# An antibody Fv against hypervirulence associated protein TUDOR domain-containing protein

Target sequence: MSEEFKQGDKVEWKTSQGKTTGEVEKKLTSPTEIKGHHVAASKDHPEYLVKSEKTGKEAAHKPDALDKVEE

Starting Fv, numbered sequentially along each chain: VH: EVQLVESGGGLVQPGRSLRLSCTASGFTLSGKRMDWVRQAPGKGLEWVAEITQRGSKIHTEYAESVKGRFTISRDDSKSIVYLQMNSLRTEDTALYYCTRQYSKRTPSGILIGMAVWGKGTTVTVSS VL: DIQMTQSPSSVSASVGDRVTITCRASQSVEDYLNWYQQKPGKAPKLLIYKATNLQSGVPSRFSGSGSGTDFTLTISSLQPEDFASYFCQQDFGLRYTFGGGTKVEME

A model of the two together, with the target as the first chain:
């Protein structure tokens, strides 16, 4: 399928607290660690580093956990 | 020119089924977040269900009062959103609205909310 | 689910009055709070989104304030076309919920 997200895209995702809005920082295509959590990303199963607009906190999310804000 | 037109409402007995349709025009339905909201006669608004696309997958969510009985679906090629209502109860009697839930960049910020509504289709569940 | 408690359930007011409607969430919804106007026989109309932002075409006499759990819709000088029902709605949680509504009626 086509590229799902790119750097600078506005996105929404859910936390245990509720909706969070932020921005895609980068695509993750290899194993990495984000805030002490292992991220098992690969080229076939990419994840996305996102940054919360309100808190500045970063997290990695799979594409099926992100809603794109329309342009 | 953006429009949502609901259809499929009617009078049915408890325990029966109905399928509502929402035909969208003036915008491309694919990828858009769509909801059903209902309003019982003389009462307030109740959110019923939402359908959206997340990545390559369709995501749905339901109000607790309808979960397990109602199913929201879409046919993007026909620009139609459906609400399949099974095991209908008298408390499901309402005007059912189709609405588009926005999350969209604008020059002044991000519009979030139900900015487009249909006129609704009436469902009456009565013996 | 996040409960939205709206008050008052109705208010009698005259043209020119300042009208204040409140909405309280059972837990924080941050600023993910919308306000809708509904006139009899019509679909709801989005007035305010994200607590404070006026939707396009909404007169400036409407304003919204608040964050977290307590929110207010204010009509600074009521006009004849403002007699209607008003609903708050949160879109923060997994499932959206509306307040019970406030009917603003003449006199």
């Amino acid at each position: 399928m086509s590229e799902e997200f790119k750097q600078g895209d506005k996105v929404e995702w859910k936390t245990s607290q509720g909706k969070t809005t932020g921005e895609v920082e980068k695509k993750l295509t290899s194993p990495t660690e984000i805030k002490g959590h292992h991220v098992a990303a690969s080229k076939d199963h990419p994840e996305y580093l996102v940054k919360s607009e309100k808190t500045g906190k970063e997290a990695a999310h799979k594409p099926d956990a992100l809603d794109k804000v329309e342009e | 020119e953006v429009q949502l037109v609901e259809s499929g409402g009617g009078l049915v007995q408890p325990g029966r089924s109905l399928r509502l349709s929402c035909t969208a025009s003036g915008f491309t339905l694919s990828g858009k977040r769509m909801d059903w909201v209902r309003q019982a006669p003389g009462k307030g608004l109740e959110w019923v269900a939402e359908i959206t696309q997340r990545g390559s997958k369709i995501h749905t969510e339901y109000a607790e009062s309808v979960k397990g009985r109602f199913t929201i679906s879409r046919d993007d090629s026909k620009s139609i959103v459906y609400l399949q209502m099974n095991s209908l109860r008298t408390e499901d009697t309402a005007l059912y609205y189709c609405t588009r839930q926005y999350s969209k960049r604008t020059p002044s910020g991000i519009l979030i909310g139900m900015a487009v509504w249909g006129k609704g289709t009436t469902v009456t569940v009565s013996s | 689910d996040i409960q939205m408690t709206q008050s008052p359930s109705s208010v009698s007011a005259s043209v020119g009055d300042r009208v204040t409607i409140t909405c309280r969430a059972s837990q924080s919804v941050e600023d993910y709070l919308n306000w809708y106007q509904q006139k009899p026989g019509k679909a709801p109309k989005l007035l305010i989104y994200k607590a404070t932002n006026l939707q396009s075409g909404v007169p400036s006499r409407f304003s919204g304030s608040g964050s977290g759990t307590d929110f207010t819709l204010t009509i600074s000088s009521l006009q004849p076309e403002d007699f209607a029902s008003y609903f708050c709605q949160q879109d923060f949680g997994l499932r959206y919920t509306f307040g019970g509504g406030t009917k603003v009626e003449m006199e």

All structures and binding effects described here were predicted by computation, and none was measured.

## VH K32S and R100S

With VH K32S and R100S, the complex was predicted to be far less stable than with the starting Fv, which remained the reference. VH K32 had rested against target E70, and VH R100 had formed a salt bridge with it. The design could not be placed reliably on the target. Removing two positive charges beside one carboxylate probably hurt, although their contributions were not separated.

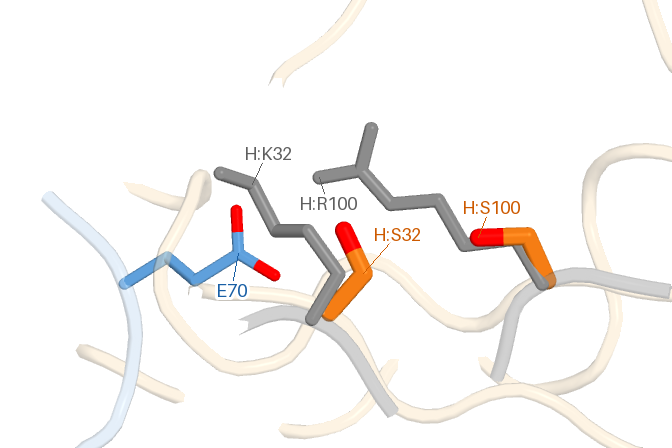
VH K32S and R100S overlaid on the reference pose near target E70, with old side chains gray, new ones orange and target residues blue. In every panel, a dashed line is a polar contact in that particular model; the text follows the consensus of the predictions, so the two can differ.

## VH K104L and R105D

The prediction classed VH K104L with R105D as strongly affinity-reducing. VH K104 had lain against target E70 and E71, while VH R105 had contacted target K10 and hydrogen-bonded to the backbones of G8 and E70. No dependable pose emerged, but removing two cations and adding a carboxylate plausibly clashed with this acidic tail.

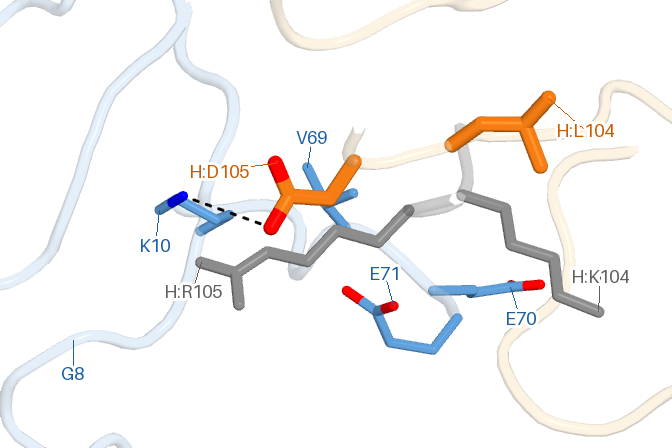
VH K104L and R105D with target G8, K10, V69, E70 and E71.

## VH I112N

In the model, VH I112N seemed favorable to binding, and this design became the reference. Both side chains only grazed target E12 and K19. Elsewhere, VH G55 gained a backbone hydrogen bond with target P63, and VH R105 lost its bond to target G8. A neutral amide may have suited the charged surroundings better than a hydrocarbon.

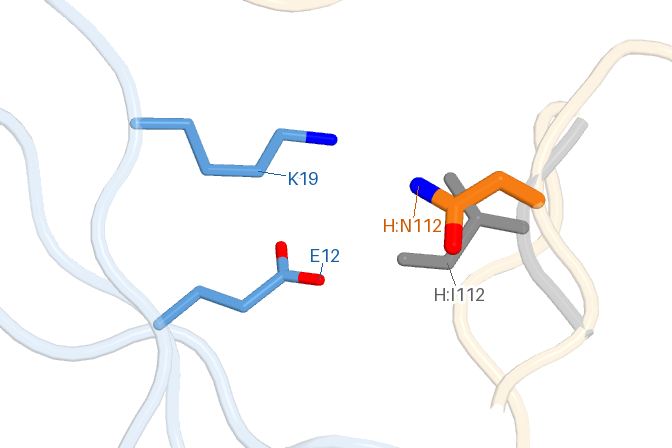
VH I112N beside target E12 and K19.

## VL G93R

VL G93R was flagged as possibly neutral for predicted affinity and was not adopted here. The glycine backbone had hydrogen-bonded to target K14, whereas arginine merely brushed target S16, Q17 and G18. VH H59 gained a hydrogen bond to the backbone of target D64 as VH G55 lost its bond to target P63, so gains and losses may have balanced.

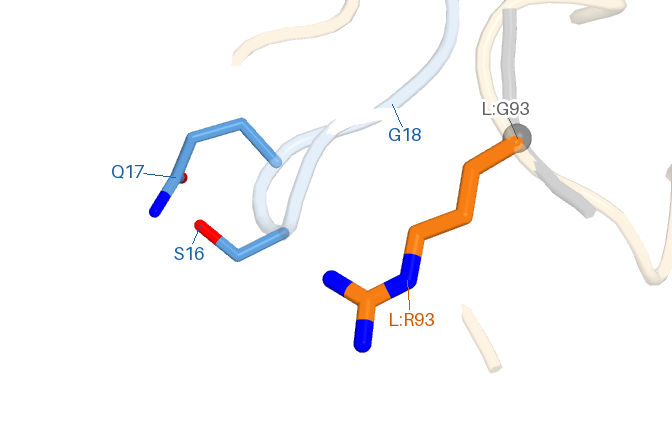
VL G93R beside target S16, Q17 and G18.

## VH R33H

Against the target, the VH R33H design was predicted to perform worse than the reference. Arginine had formed a salt bridge with target E12 and lain against D67. Histidine made no persistent contact, probably because it is shorter and mostly uncharged. A new hydrogen bond from VH N112 to target E12 apparently did not compensate.

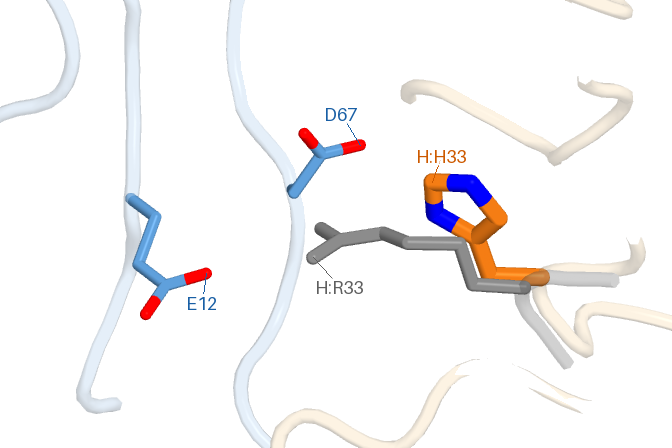
VH R33H with target E12 and D67.

## VH G31H and VL G93R

The design combining VH G31H and VL G93R was a stronger predicted binder and became the reference. Neither residue at VH 31 made lasting contact, and VL R93 again skimmed target S16 to G18. Hydrogen bonds appeared from VH G55, H59 and N112 to target E4, D64 and K19, respectively, while some other contacts lapsed. Since VL G93R alone had been neutral, the histidine seemed to matter, by itself or in combination, though no direct contact explained why.

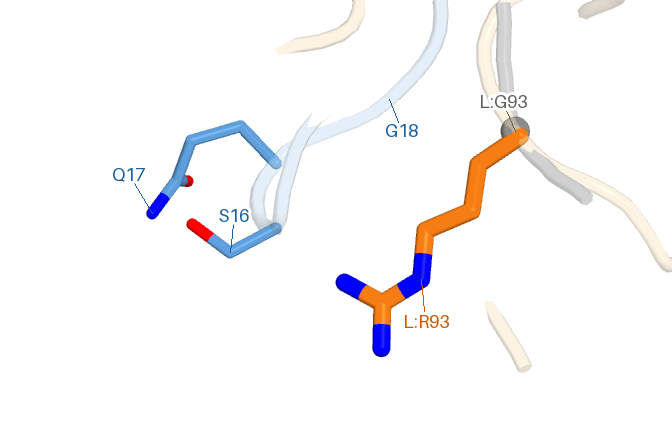
VL G93R, from the paired changes, with target S16, Q17 and G18.

## VH N112K

Once the binder acquired VH N112K, the modelled complex was much less stable. Asparagine had hydrogen-bonded to target K19. Lysine formed a salt bridge with target E12 but brought its positive charge close to K19, and VH S103 lost its hydrogen bond to target E12. Repulsion and competition for the carboxylate probably outweighed the new ion pair.

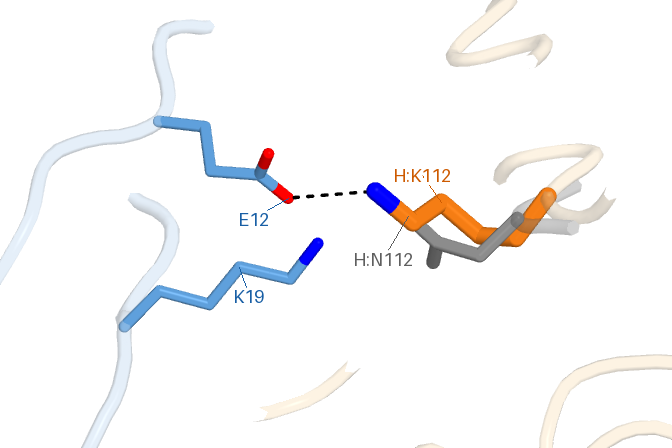
VH N112K with target E12 and K19.

## VH G55L

VH G55L was computed to be affinity-reducing. Leucine settled against target E3 and P63, but the glycine's backbone hydrogen bond to target E4 disappeared, as did the bond from VH N112 to target K19. This CDR-H2 position may have favored the small size or backbone freedom of glycine.

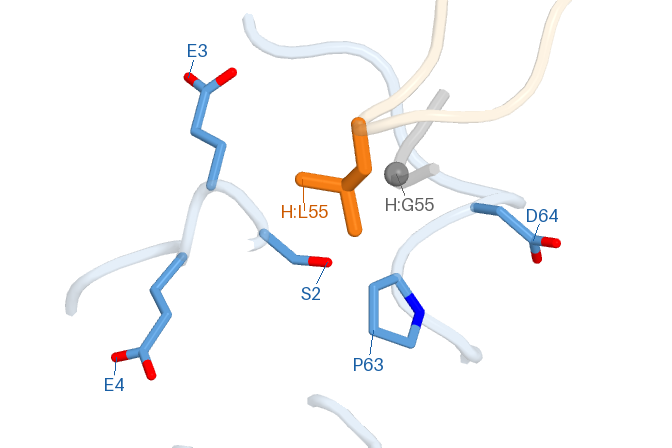
VH G55L with target S2, E3, E4, P63 and D64.

## VL R93K

Placed in the reference, VL R93K seemed inconsequential for predicted binding, so arginine stayed. Where arginine had made only glancing contact, lysine hydrogen-bonded to the backbone of target S16 and lay against G18. Loss of the bond between VH N112 and target K19 may have offset this closer fit.

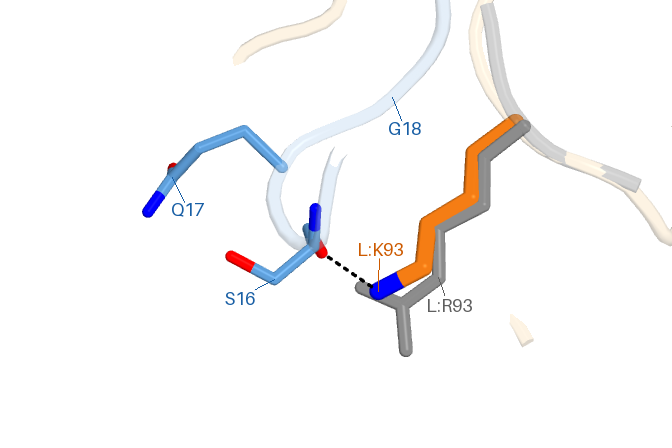
VL R93K beside target S16, Q17 and G18.

## VL F92G

The prediction flagged VL F92G for a possible large loss of affinity. The phenylalanine in CDR-L3 had covered target Q17 and G18. Glycine kept the backbone hydrogen bond with target K19 but gave up that packing, and several VH contacts also lapsed. The ring apparently supplied support that backbone pairing alone could not.

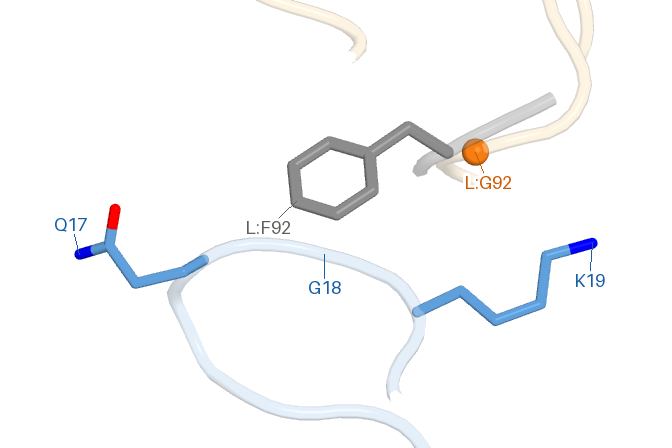
VL F92G with target Q17, G18 and K19.

## VH R100Y and Y102L

The design with VH R100Y and Y102L performed on par with the reference in the prediction and was not carried forward. At VH 100, a hydrogen bond replaced the salt bridge to target E70, while both residues at VH 102 scarcely reached that glutamate. A neutral donor therefore seemed an acceptable partner for it, at least in this pairing.

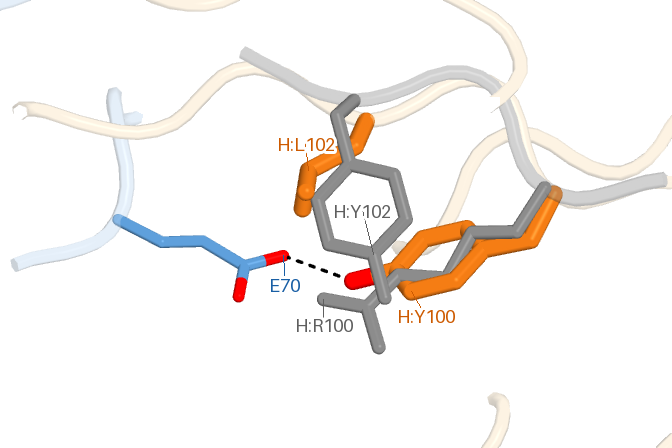
VH R100Y and Y102L near target E70.

## VH K57Y and I110Y

Given VH K57Y and I110Y, the complex was expected to be less stable. VH Y57 still rested on target D64 but lacked the lysine's salt bridge. VH Y110 kept contact with target T21 and V69, lost K10 and hydrogen-bonded to E53. The bridge from VH R33 to target D67 also broke. Lost ion pairs were a plausible cause, but neither change was tested alone.

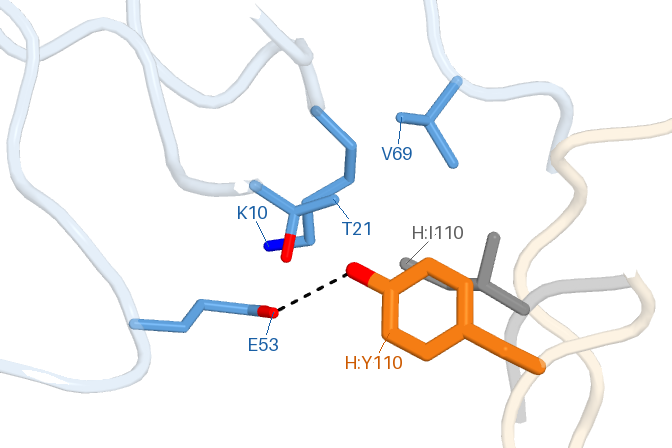
VH I110Y with target K10, T21, E53 and V69.

## VH R33Y and S103H

The design bearing VH R33Y and S103H was predicted to be a much weaker binder. VH H103 retained the serine's hydrogen bonds to target E12 and E70. VH Y33 touched and hydrogen-bonded to target D67, but the arginine's bridges to E12 and D67 were gone, as was the bridge from VH R54 to target D67. Poorer charge pairing probably contributed, though the bulkier histidine may have too.

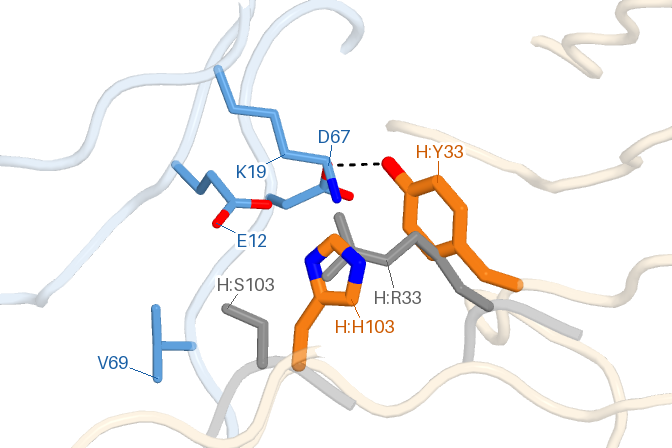
VH R33Y and S103H with target E12, K19, D67 and V69.

## VH N112L and VL R93F

Together, VH N112L and VL R93F were modelled as strongly affinity-reducing. Leucine gave up the asparagine's hydrogen bond to target K19, while phenylalanine lay more firmly on target Q17 and G18 than arginine had. The result fitted a preference for a neutral polar residue at VH 112, without excluding a cost from the VL change.

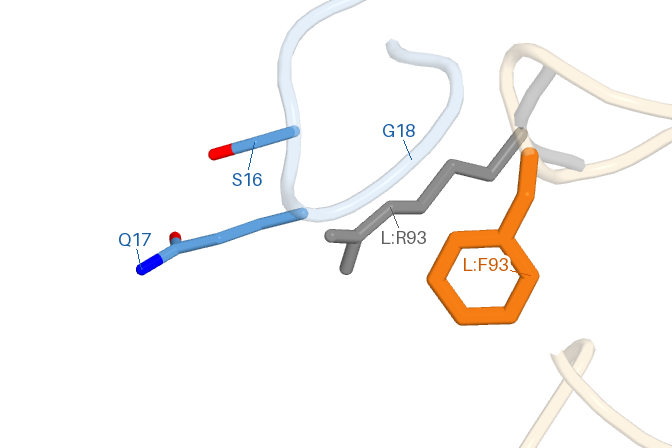
VL R93F beside target S16, Q17 and G18.

## VH R105Y

VH R105Y appeared unfavorable to binding when modelled in the reference. Tyrosine preserved the backbone hydrogen bond with target E70 but lost the arginine's packing against target K10 and its salt bridge to E71. A long cation seemed better suited to the acidic tail, even with a target lysine nearby.

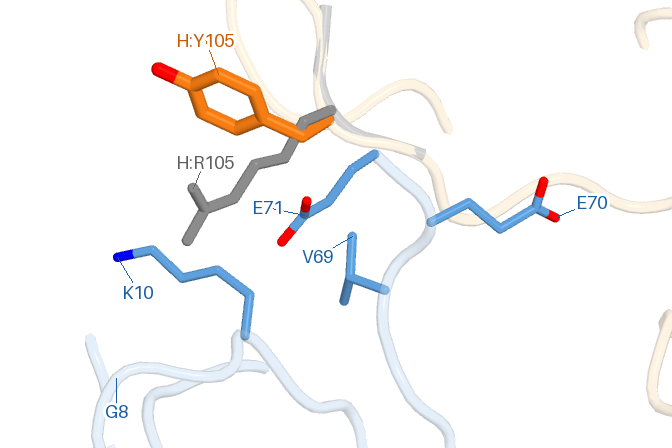
VH R105Y with target G8, K10, V69, E70 and E71.

## VH S103E and VL Y32F

VH S103E with VL Y32F was flagged for a possible steep fall in predicted affinity. Both aromatic residues at VL 32 leaned on target K19. VH E103 gained a salt bridge to that lysine, but lost the serine's hydrogen bond to target E12 and placed a negative charge near E12 and D67. Repulsion was the likelier explanation, although the changes were not separated.

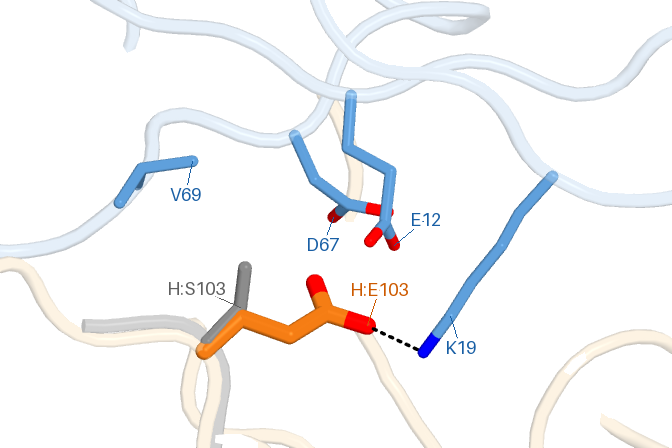
VH S103E with target E12, K19, D67 and V69.

## VH R33K

Against the target, the VH R33K design was predicted to outperform the reference, and it was kept. Like arginine, lysine bridged target E12 and D67 while sitting near K19. VH K104 lost contact with target E71, and VH N112 lost its bond to target K19, so the contacts did not explain the gain.

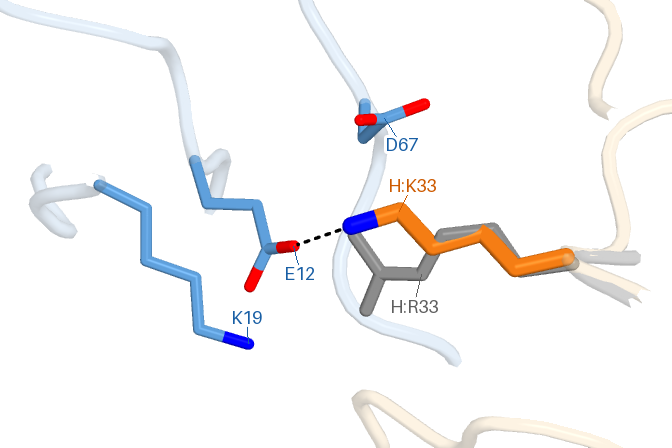
VH R33K with target E12, K19 and D67.

## VH G31H, R33K and I112N with VL G93R

The best design carried these four changes and was predicted to bind far better than the starting Fv, with a confidently modelled interface.

Final sequence: VH: EVQLVESGGGLVQPGRSLRLSCTASGFTLSHKKMDWVRQAPGKGLEWVAEITQRGSKIHTEYAESVKGRFTISRDDSKSIVYLQMNSLRTEDTALYYCTRQYSKRTPSGILNGMAVWGKGTTVTVSS VL: DIQMTQSPSSVSASVGDRVTITCRASQSVEDYLNWYQQKPGKAPKLLIYKATNLQSGVPSRFSGSGSGTDFTLTISSLQPEDFASYFCQQDFRLRYTFGGGTKVEME

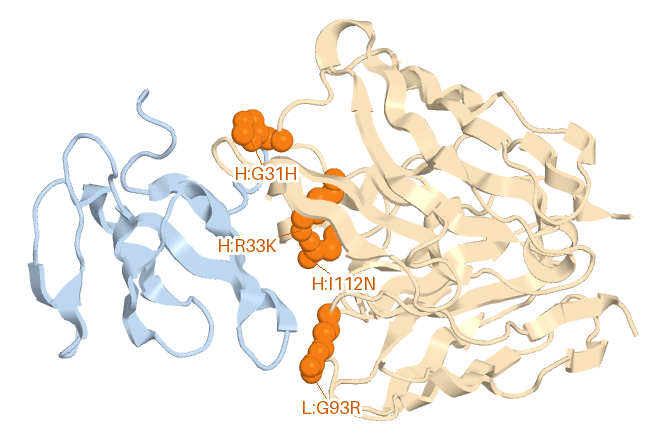
The whole final complex, with the target pale blue, the binder pale orange and side chains that differ from the start as orange spheres.

## What the predictions favored

The predictions favored positive side chains facing the target's acidic residues. Lysine did best of those tried at VH 33, between target E12 and D67. VH R54 and K57 paired with target D67 and D64, while VH K32, R100, K104 and R105 gathered around target E70, where a neutral donor at VH 100 also seemed tolerable. Near the opposite charges of target E12 and K19, small neutral polar residues were preferred, namely serine at VH 103 and asparagine at VH 112.

Packing came from the ring of VL F92 over target Q17 and G18, from VL Y32 on target K19 and from VH I110 on target V69. Glycine was favored over leucine at VH 55, histidine at VH 31 appeared to help indirectly, and VL 93 accepted glycine, arginine or lysine. The predictions argued against stripping cations from the acidic surface, removing the VL F92 ring, or adding a salt bridge near target E12 and K19 that also brought like charges together.